# A nanobody against the helical face of an HPt domain

The surface covered by this nanobody was a mostly helical face of an HPt domain-containing protein from Gammaproteobacteria. It offered a hydrophobic patch of leucines, a methionine and a tyrosine, bordered by glutamates and a lysine. Every structure and outcome described here came from computation, with no assay behind it.

Target sequence: MNAVMKVIDKDLALQRAGGNAQLAAELFTMLLRELPQQRAGIEAALAAGDYPALQHLVHKLNGSATYCGVPALKAAADSLESALKRGETGVAVSGVATIVEEIERVLRQAA

Starting nanobody: QVQLVESGGGLVQPGRSLRLSCAASGYTVSQFEMAWYRQAPGKQRELVASIYPSGSTDYADSVKGRFTISRDNGKNTVYLQMNSLKPEDTAVYYCNVAGFSYWGQGTQVTVSS

Folding the sequences together gives this model.
């Protein structure tokens, strides 16, 4: 009943790469390489209360996650970006916590 | 292998135009968000323009009405048409796929009298 979004969805990744399996793998590798730095940057922006920087970093993550078959991470990034665009900074702590958790799940499951 | 190569930069006088090109290989540019960023000396890299798979575009406020992002799917190439150039547009310009931190050498644009 409660369908849990996949952490990694290889069929989605293939679809986003236009059916090109090697491209799908390359994009996923690029994402894995970036995620530790993106997590650190997002955490630092939250700690500084720098919501414009936070919104920029979450937007960037939301964009790259779109193409890599990481639906749970994509959903978390999209949710926080939407809230920040509306000026709802009160959800930033919980939204970042969710993004950090989903980044860690991707990194752990890819290892 | 995902690759992108920027070209078309140069030294021009204020008010003139340049057209930048981004030749892509390893992927089809129409399937991804493609973007131009720029970085002036001592400043952070900033988004200039985006084109989405739908064909929709977005621009930084500082370039709206002067710059146009486009693509030619037959050549797998993205363009930035830059009109009415100002000294403030001086920067290295980078093409980008889908927000990834994958950057080439870029192409220098210098606007100076």
């Amino acid at each position: 009943m409660n369908a849990v979004m996949k952490v990694i969805d290889k069929d989605l990744a293939l679809q986003r790469a236009g059916g090109n399996a090697q491209l799908a793998a390359e994009l996923f590798t690029m994402l894995l390489r970036e995620l530790p730095q993106q997590r650190a940057g997002i955490e630092a922006a939250l700690a500084a209360g720098d919501y414009p920087a936070l919104q920029h970093l979450v937007h960037k993550l939301n964009g790259s996650a779109t193409y890599c078959g990481v639906p749970a991470l994509k959903a978390a990034a999209d949710s926080l970006e939407s809230a920040l665009k509306r000026g709802e900074t009160g959800v930033a702590v919980s939204g970042v916590a969710t993004i950090v958790e989903e980044i860690e799940r991707v990194l752990r499951q890819a290892a | 292998q995902v690759q992108l190569v920027e070209s078309g930069g140069g030294l021009v006088q204020p008010g003139r135009s340049l057209r930048l090109s981004c030749a892509a290989s390893g992927y089809t540019v129409s399937q991804f968000e493609m973007a131009w960023y720029r970085q002036a000396p001592g400043k952070q890299r900033e988004l200039v323009a985006s084109i989405y798979p739908s064909g929709s575009t977005d621009y930084a406020d500082s370039v709206k009405g002067r710059f146009t992002i486009s693509r030619d799917n037959g050549k797998n190439t993205v363009y930035l048409q830059m009109n009415s150039l100002k000294p403030e547009d001086t920067a290295v310009y980078y093409c980008n796929v889908a927000g990834f931190s994958y950057w080439g050498q870029g192409t220098q644009v210098t606007v100076s009298s």

Residues are numbered sequentially along each chain, without an antibody numbering scheme. In the starting model, the binder's CDR3 set F100 among target L27, M30, L31, E34, S64 and C68, with hydrogen bonds from neighbouring residues to target E34, K60 and S64. CDR1 covered target L23, L27 and Y67, and framework residue V2 met target E26.

Each variant was made from, and compared with, the best design so far, called the template. All mutations were in the binder.

## 1. F to W at position 100

With F to W at position 100, interaction with the target was predicted to be strongly disfavoured. The phenylalanine had nestled against target L27, M30, L31 and their neighbours, whereas the tryptophan variant could not be placed reliably. The larger indole probably exceeded the room available, and the starting design remained the template.

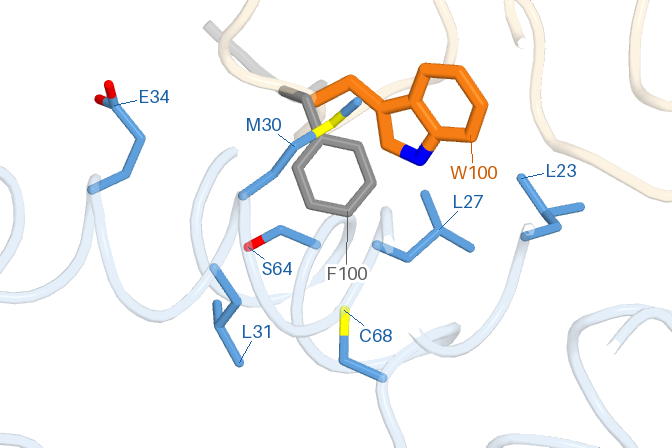
F to W at position 100 near target L27, M30, L31 and C68, with the old side chain gray, the new one orange and target residues blue. In every panel, a dashed line is a polar contact in that particular model; the text counts only contacts that most of the models share.

## 2. F to L at position 32, S to T at position 101

With F to L at position 32 and S to T at position 101, predicted engagement of the target intensified. In CDR1, L32 kept the phenylalanine's contacts with target L27 and Y67 but no longer reached L23. In CDR3, T101 gave up the serine's hydrogen bond to target K60 and added one to E34.

Nearby, binder Q31 gained a hydrogen bond to the backbone of target A17, and binder E33 settled against target Y67. The smaller leucine may have let CDR1 seat better, although this pair alone could not apportion the credit. Both mutations entered the template.

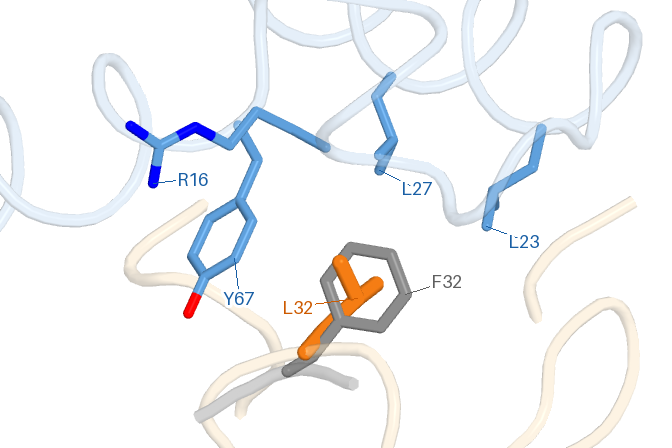
F to L at position 32, with target R16, L23, L27 and Y67.

## 3. Y to W at position 27, L to F at position 32

The computed verdict on Y to W at position 27 with L to F at position 32 was greatly reduced binding. W27 left the tyrosine's partner, target L23, for L27 and M30, while F32 regained L23. Binder V2 lost its hold on target E26, and binder Q31 its bond to target A17. Enlarging both CDR1 side chains may have displaced these peripheral contacts, and the pair was discarded.

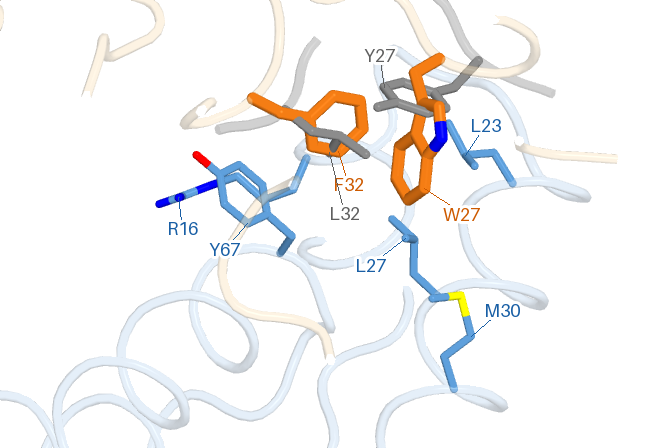
Y to W at position 27 and L to F at position 32, with target L23, L27, M30 and Y67.

## 4. L to F at position 32, Y to F at position 102

L to F at position 32 with Y to F at position 102 left the modelled hold on the target looser. F32 again added target L23, and F102 rested on target M30, which the tyrosine had only grazed. Against that, binder V2 and E33 lost their packing on target E26 and Y67 respectively, and the bond from binder Q31 to target A17 disappeared. The added hydrophobic contact apparently did not repay those losses, so the template stood.

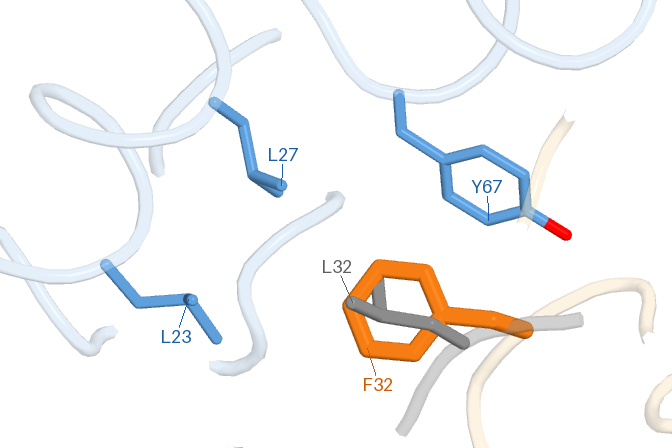
L to F at position 32, with target L23, L27 and Y67.

## 5. G to S at position 26, L to I at position 32

The variant with G to S at position 26 and L to I at position 32 was judged far worse in predicted binding. G26 had just brushed target L23 and L32 had lain against target L27 and Y67, but no dependable complex emerged after the change. Serine restricts backbone freedom, and isoleucine branches closer to the backbone than leucine, so either could have distorted CDR1. Neither was kept.

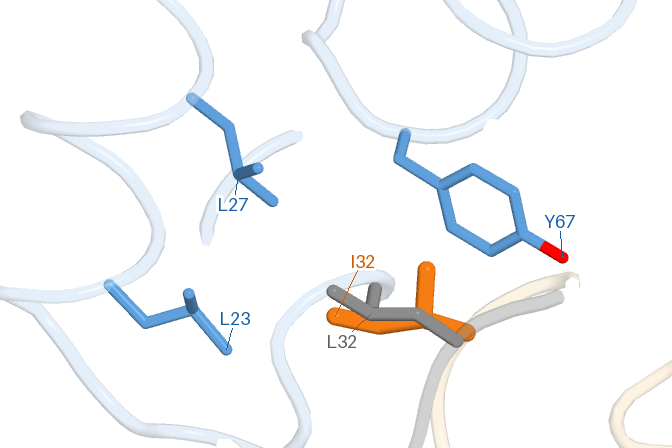
L to I at position 32, with target L23, L27 and Y67.

## 6. L to V at position 32, A to Y at position 98

L to V at position 32 with A to Y at position 98 was predicted to reduce affinity sharply. The model found no convincing placement, and the template was retained. A98 had lain against target Y67 while its backbone bonded to that of target S64. So close an approach probably left little space for a tyrosine, though the shorter V32 may also have fallen short of target L27 and Y67.

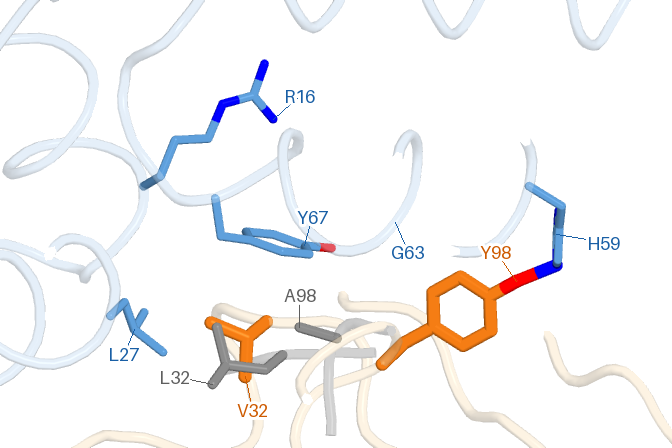
L to V at position 32 and A to Y at position 98, with target L27, G63 and Y67.

## 7. A to D at position 98, Y to W at position 102

Under A to D at position 98 and Y to W at position 102, the predicted interaction was heavily disfavoured. The binding mode became uncertain, and both were dropped. Aspartate would have put a charge where a methyl group had met target Y67, a plausible desolvation cost. Tryptophan added bulk where Y102 had only skimmed target M30 and E34, and could also have contributed.

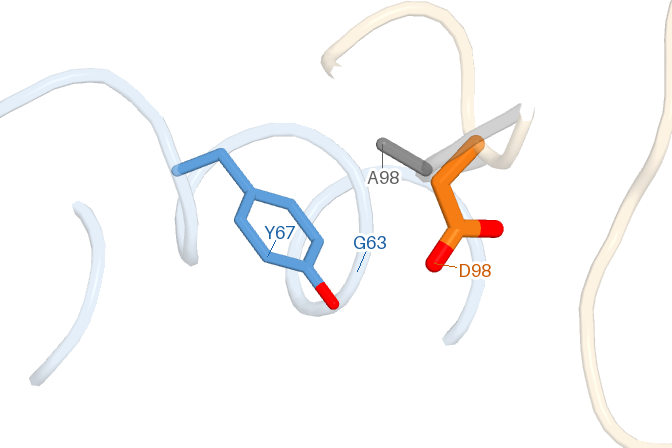
A to D at position 98, with target G63 and Y67.

## 8. Q to Y at position 31, E to K at position 33

With Q to Y at position 31 and E to K at position 33, modelled engagement waned steeply. Q31 had bonded to the backbone of target A17, and E33 had held target Y67 through packing and a backbone hydrogen bond. The variant had no trustworthy docked arrangement and was set aside. A bulky ring or the charge reversal, on a face bearing target R16 and K60, might have been responsible.

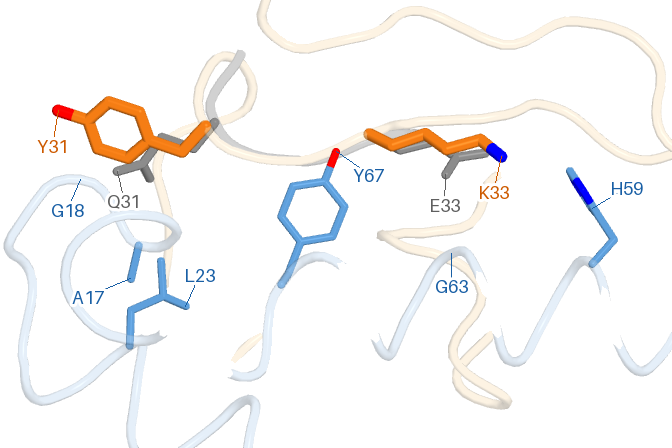
Q to Y at position 31 and E to K at position 33, with target A17, G18, L23 and Y67.

## 9. Y to M at position 27, A to K at position 98

For Y to M at position 27 with A to K at position 98, the prediction was much reduced binding. No well-defined complex resulted, so the template stayed. Methionine removed the ring that had covered target L23, while lysine brought length and charge to the close approach at target S64 and Y67. Crowding at position 98 would fit the tyrosine and aspartate results too, but each came with a second mutation.

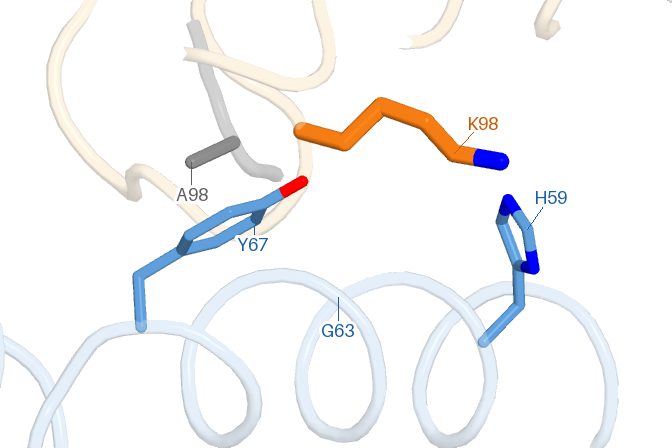
A to K at position 98, with the variant laid onto the earlier design's pose beside target H59, G63 and Y67.

## 10. Y to W at position 27

Y to W at position 27, on its own, left the predicted grip far looser. Where tyrosine had rested on target L23, tryptophan yielded no reliable placement and was rejected. It was therefore harmful even without the F32 that accompanied it in variant 3. This site seemed to need something more specific than aromatic character, perhaps tyrosine's shape or hydroxyl.

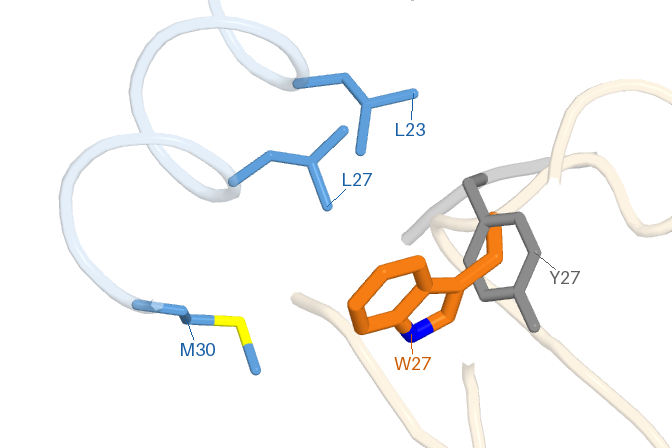
Y to W at position 27, with target L23, L27 and M30.

## 11. L to M at position 32, A to K at position 98

With L to M at position 32 and A to K at position 98, computed binding was judged much worse. Both original residues had touched target Y67, and with both replaced the model could not settle on a complex. K98, shared with variant 9, was a natural suspect, although flexible methionine may also have filled the leucine's place poorly. The template was unchanged.

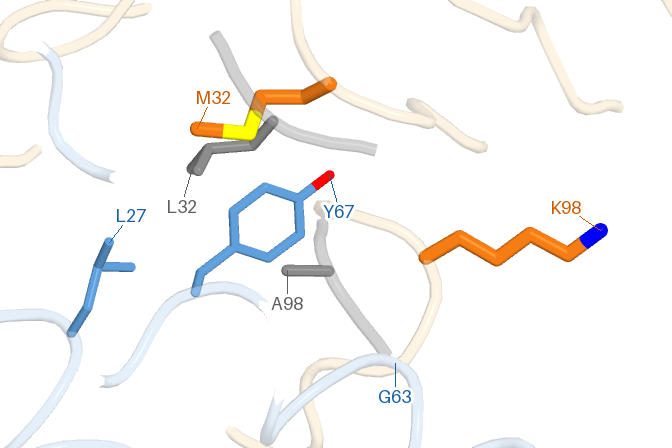
L to M at position 32 and A to K at position 98, with target L27, G63 and Y67.

## 12. G to R at position 99, F to W at position 100

G to R at position 99 with F to W at position 100 was a strongly affinity-reducing change in the model. G99 had lightly touched target K60 and S64, beside the hydrophobic contacts of F100, and the variant could not be docked with any certainty. Arginine near target K60 might be repelled, but W100 had already been damaging alone, so little could be concluded about R99. Neither was carried forward.

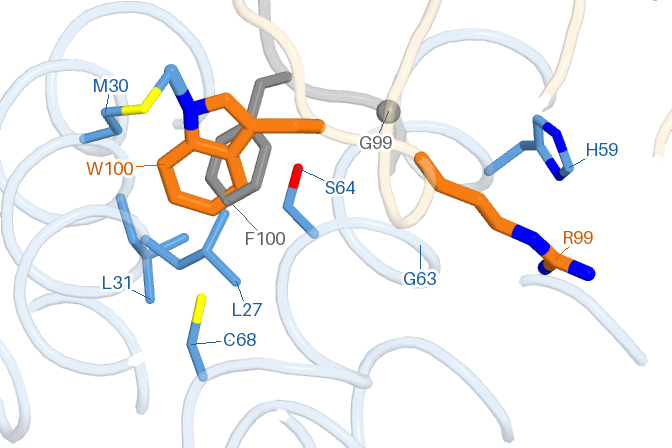
G to R at position 99 and F to W at position 100, with target L27, M30, L31 and S64.

## 13. L to F at position 32

With only L to F at position 32, interaction was predicted to be strongly disfavoured. F32 added target L23 to its L27 and Y67 contacts, and binder E33 and L47 picked up target H59, while binder Q31 lost its bond to target A17. The extra contacts did not explain so large a drop, though they might reflect a shifted binder. Leucine stayed, and this isolated reversal suggested that it had driven the gain in variant 2.

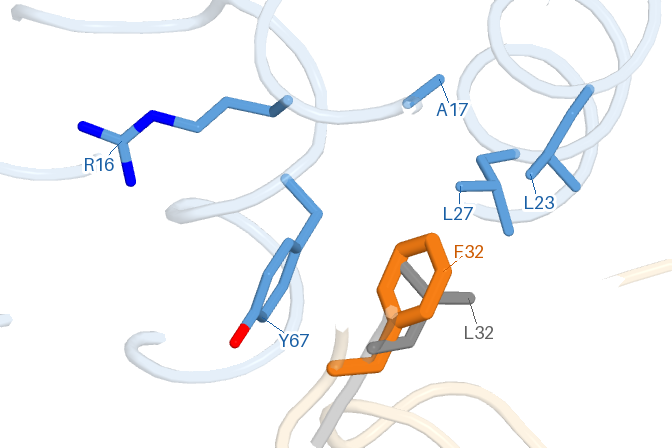
L to F at position 32, with target A17, L23, L27 and Y67.

## 14. Q to L at position 31

With Q to L at position 31, computed engagement strengthened. The binder exchanged its hydrogen bond to the backbone of target A17 for packing against G18, in a target loop, and P53 in its CDR2 came to rest on target Y67. Glycine leaves its backbone exposed, and leucine could plausibly cover it without the cost of desolvating an amide. The A17 bond was evidently dispensable, and this variant became the template.

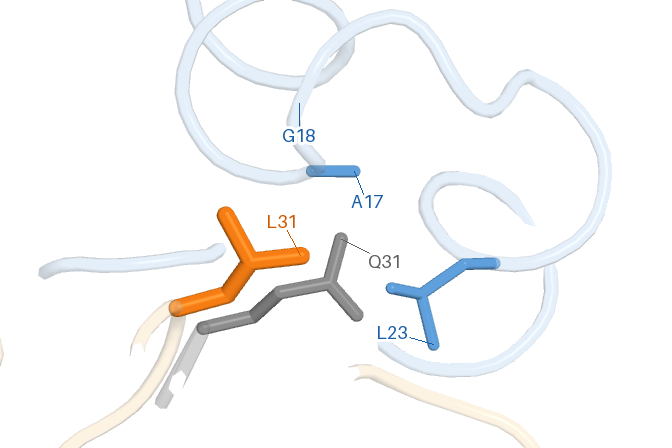
Q to L at position 31, with target A17, G18 and L23.

## 15. L to V at position 32, E to L at position 33

The predicted verdict on L to V at position 32 with E to L at position 33 was severely reduced binding. Both original residues had lain against target Y67, and the variant found no credible position on the target. Valine may have been too short, as suspected in variant 6, or the glutamate's charge may have mattered. The pair was not retained.

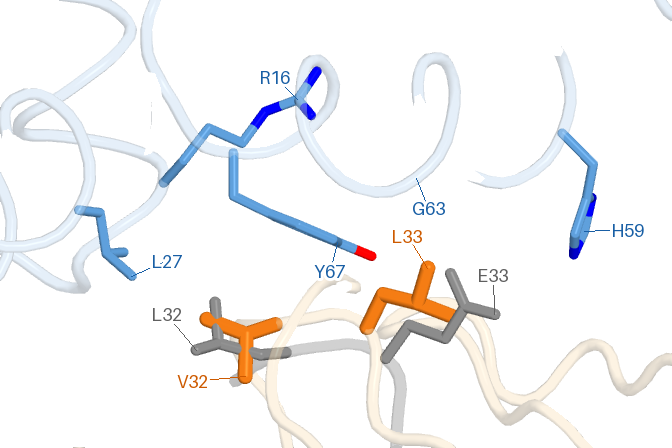
L to V at position 32 and E to L at position 33, with target R16, L27 and Y67.

## 16. L to F at position 32

L to F at position 32, now beside binder L31, left the modelled hold much looser. The ring once more added target L23 to L27 and Y67, but binder P53 lost target Y67. This template had no A17 bond to lose, so that bond could not be the whole explanation for phenylalanine's penalty. More likely the ring disturbed how the binder seated, and leucine was kept.

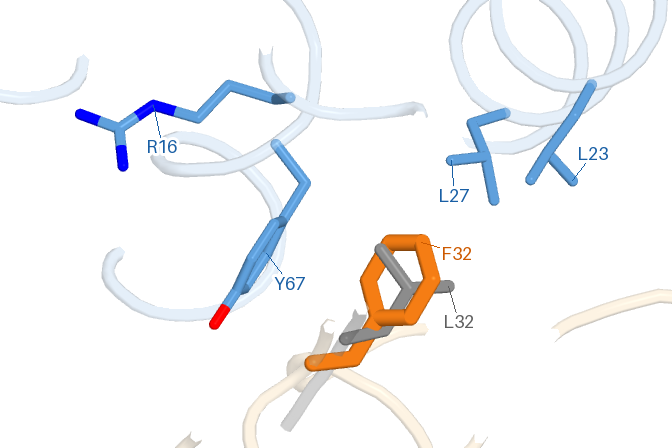
L to F at position 32, with target R16, L23, L27 and Y67.

## 17. G to S at position 99, T to S at position 101

With G to S at position 99 and T to S at position 101, predicted binding was judged better. Glycine had only brushed target E34 and K60, whereas S99 fitted against K60 and G63 and made a backbone hydrogen bond to K60. S101 gave up threonine's packing on target E34, kept the backbone bond to it and regained a hydrogen bond to K60. Binder Y102 also settled on target M30.

Small polar residues seemed well suited to this charged edge, although the two contributions were not separated. Both entered the template.

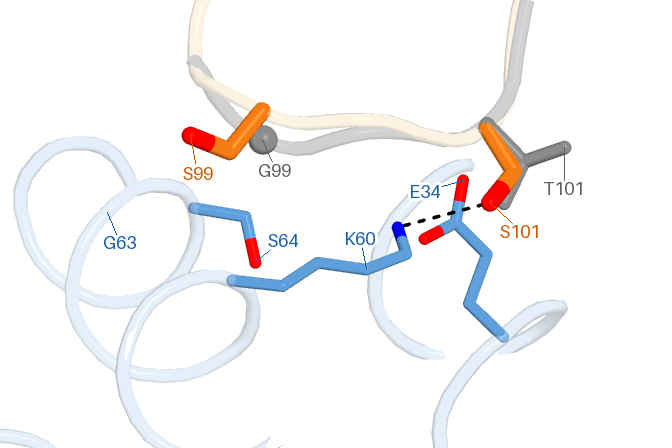
G to S at position 99 and T to S at position 101, with target E34, K60, G63 and S64.

## 18. S to W at position 99, S to H at position 101

S to W at position 99 with S to H at position 101 was predicted to lower affinity greatly. The serines had sat close to target K60, G63 and E34, and with rings in their place no stable binding mode was predicted. Either ring could have crowded this edge and broken its hydrogen bonds, so the serines remained.

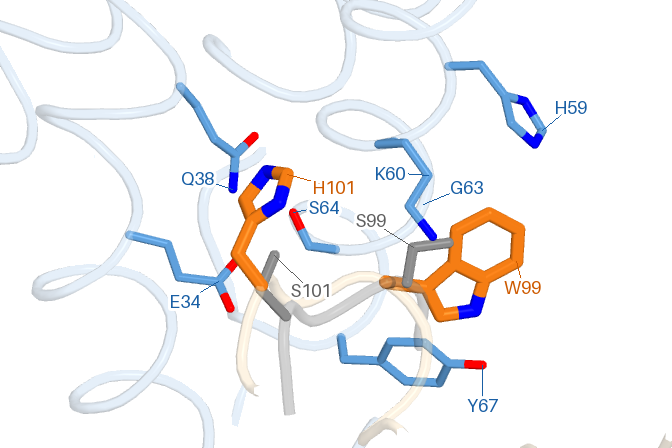
S to W at position 99 and S to H at position 101, with target E34, K60, G63 and S64.

## The resulting design

The best design overall was variant 17, with a confidently modelled interface and far better predicted binding than the start. It carried Q to L at position 31, F to L at position 32 and G to S at position 99, while position 101 had returned to serine.

Final nanobody: QVQLVESGGGLVQPGRSLRLSCAASGYTVSLLEMAWYRQAPGKQRELVASIYPSGSTDYADSVKGRFTISRDNGKNTVYLQMNSLKPEDTAVYYCNVASFSYWGQGTQVTVSS

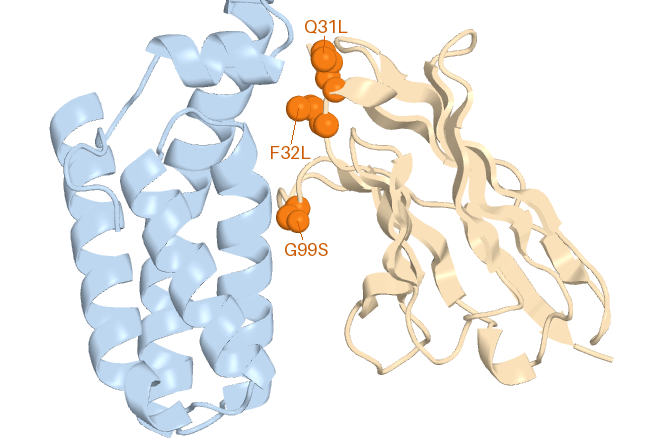
The whole final complex, with the target pale blue, the binder pale orange and side chains that differ from the start as orange spheres.

## What this target wants from a binder

In CDR3, the predictions favoured F100 in the hydrophobic patch around target L27, M30 and L31, flanked by small residues. These were A98 against target S64 and Y67, and serines at 99 and 101 along the edge formed by target K60 and E34. Binder Y102 added contact with target M30.

In CDR1, they favoured Y27 on target L23, leucine at 31 over target G18, and leucine at 32 against target L27 and Y67. Binder E33 and P53 completed the cover of target Y67, and framework V2 held target E26.

The clearest things to avoid, each tested alone, were tryptophan at binder positions 27 and 100 and phenylalanine at 32. Bulky or charged residues at 98 and 99, histidine at 101, other aliphatic residues at 32 and replacements for E33 also fared badly, but only in pairs, so those warnings were less certain. Overall, the predictions favoured closely fitting side chains of modest size over larger ones, even when the larger ones touched more of the target.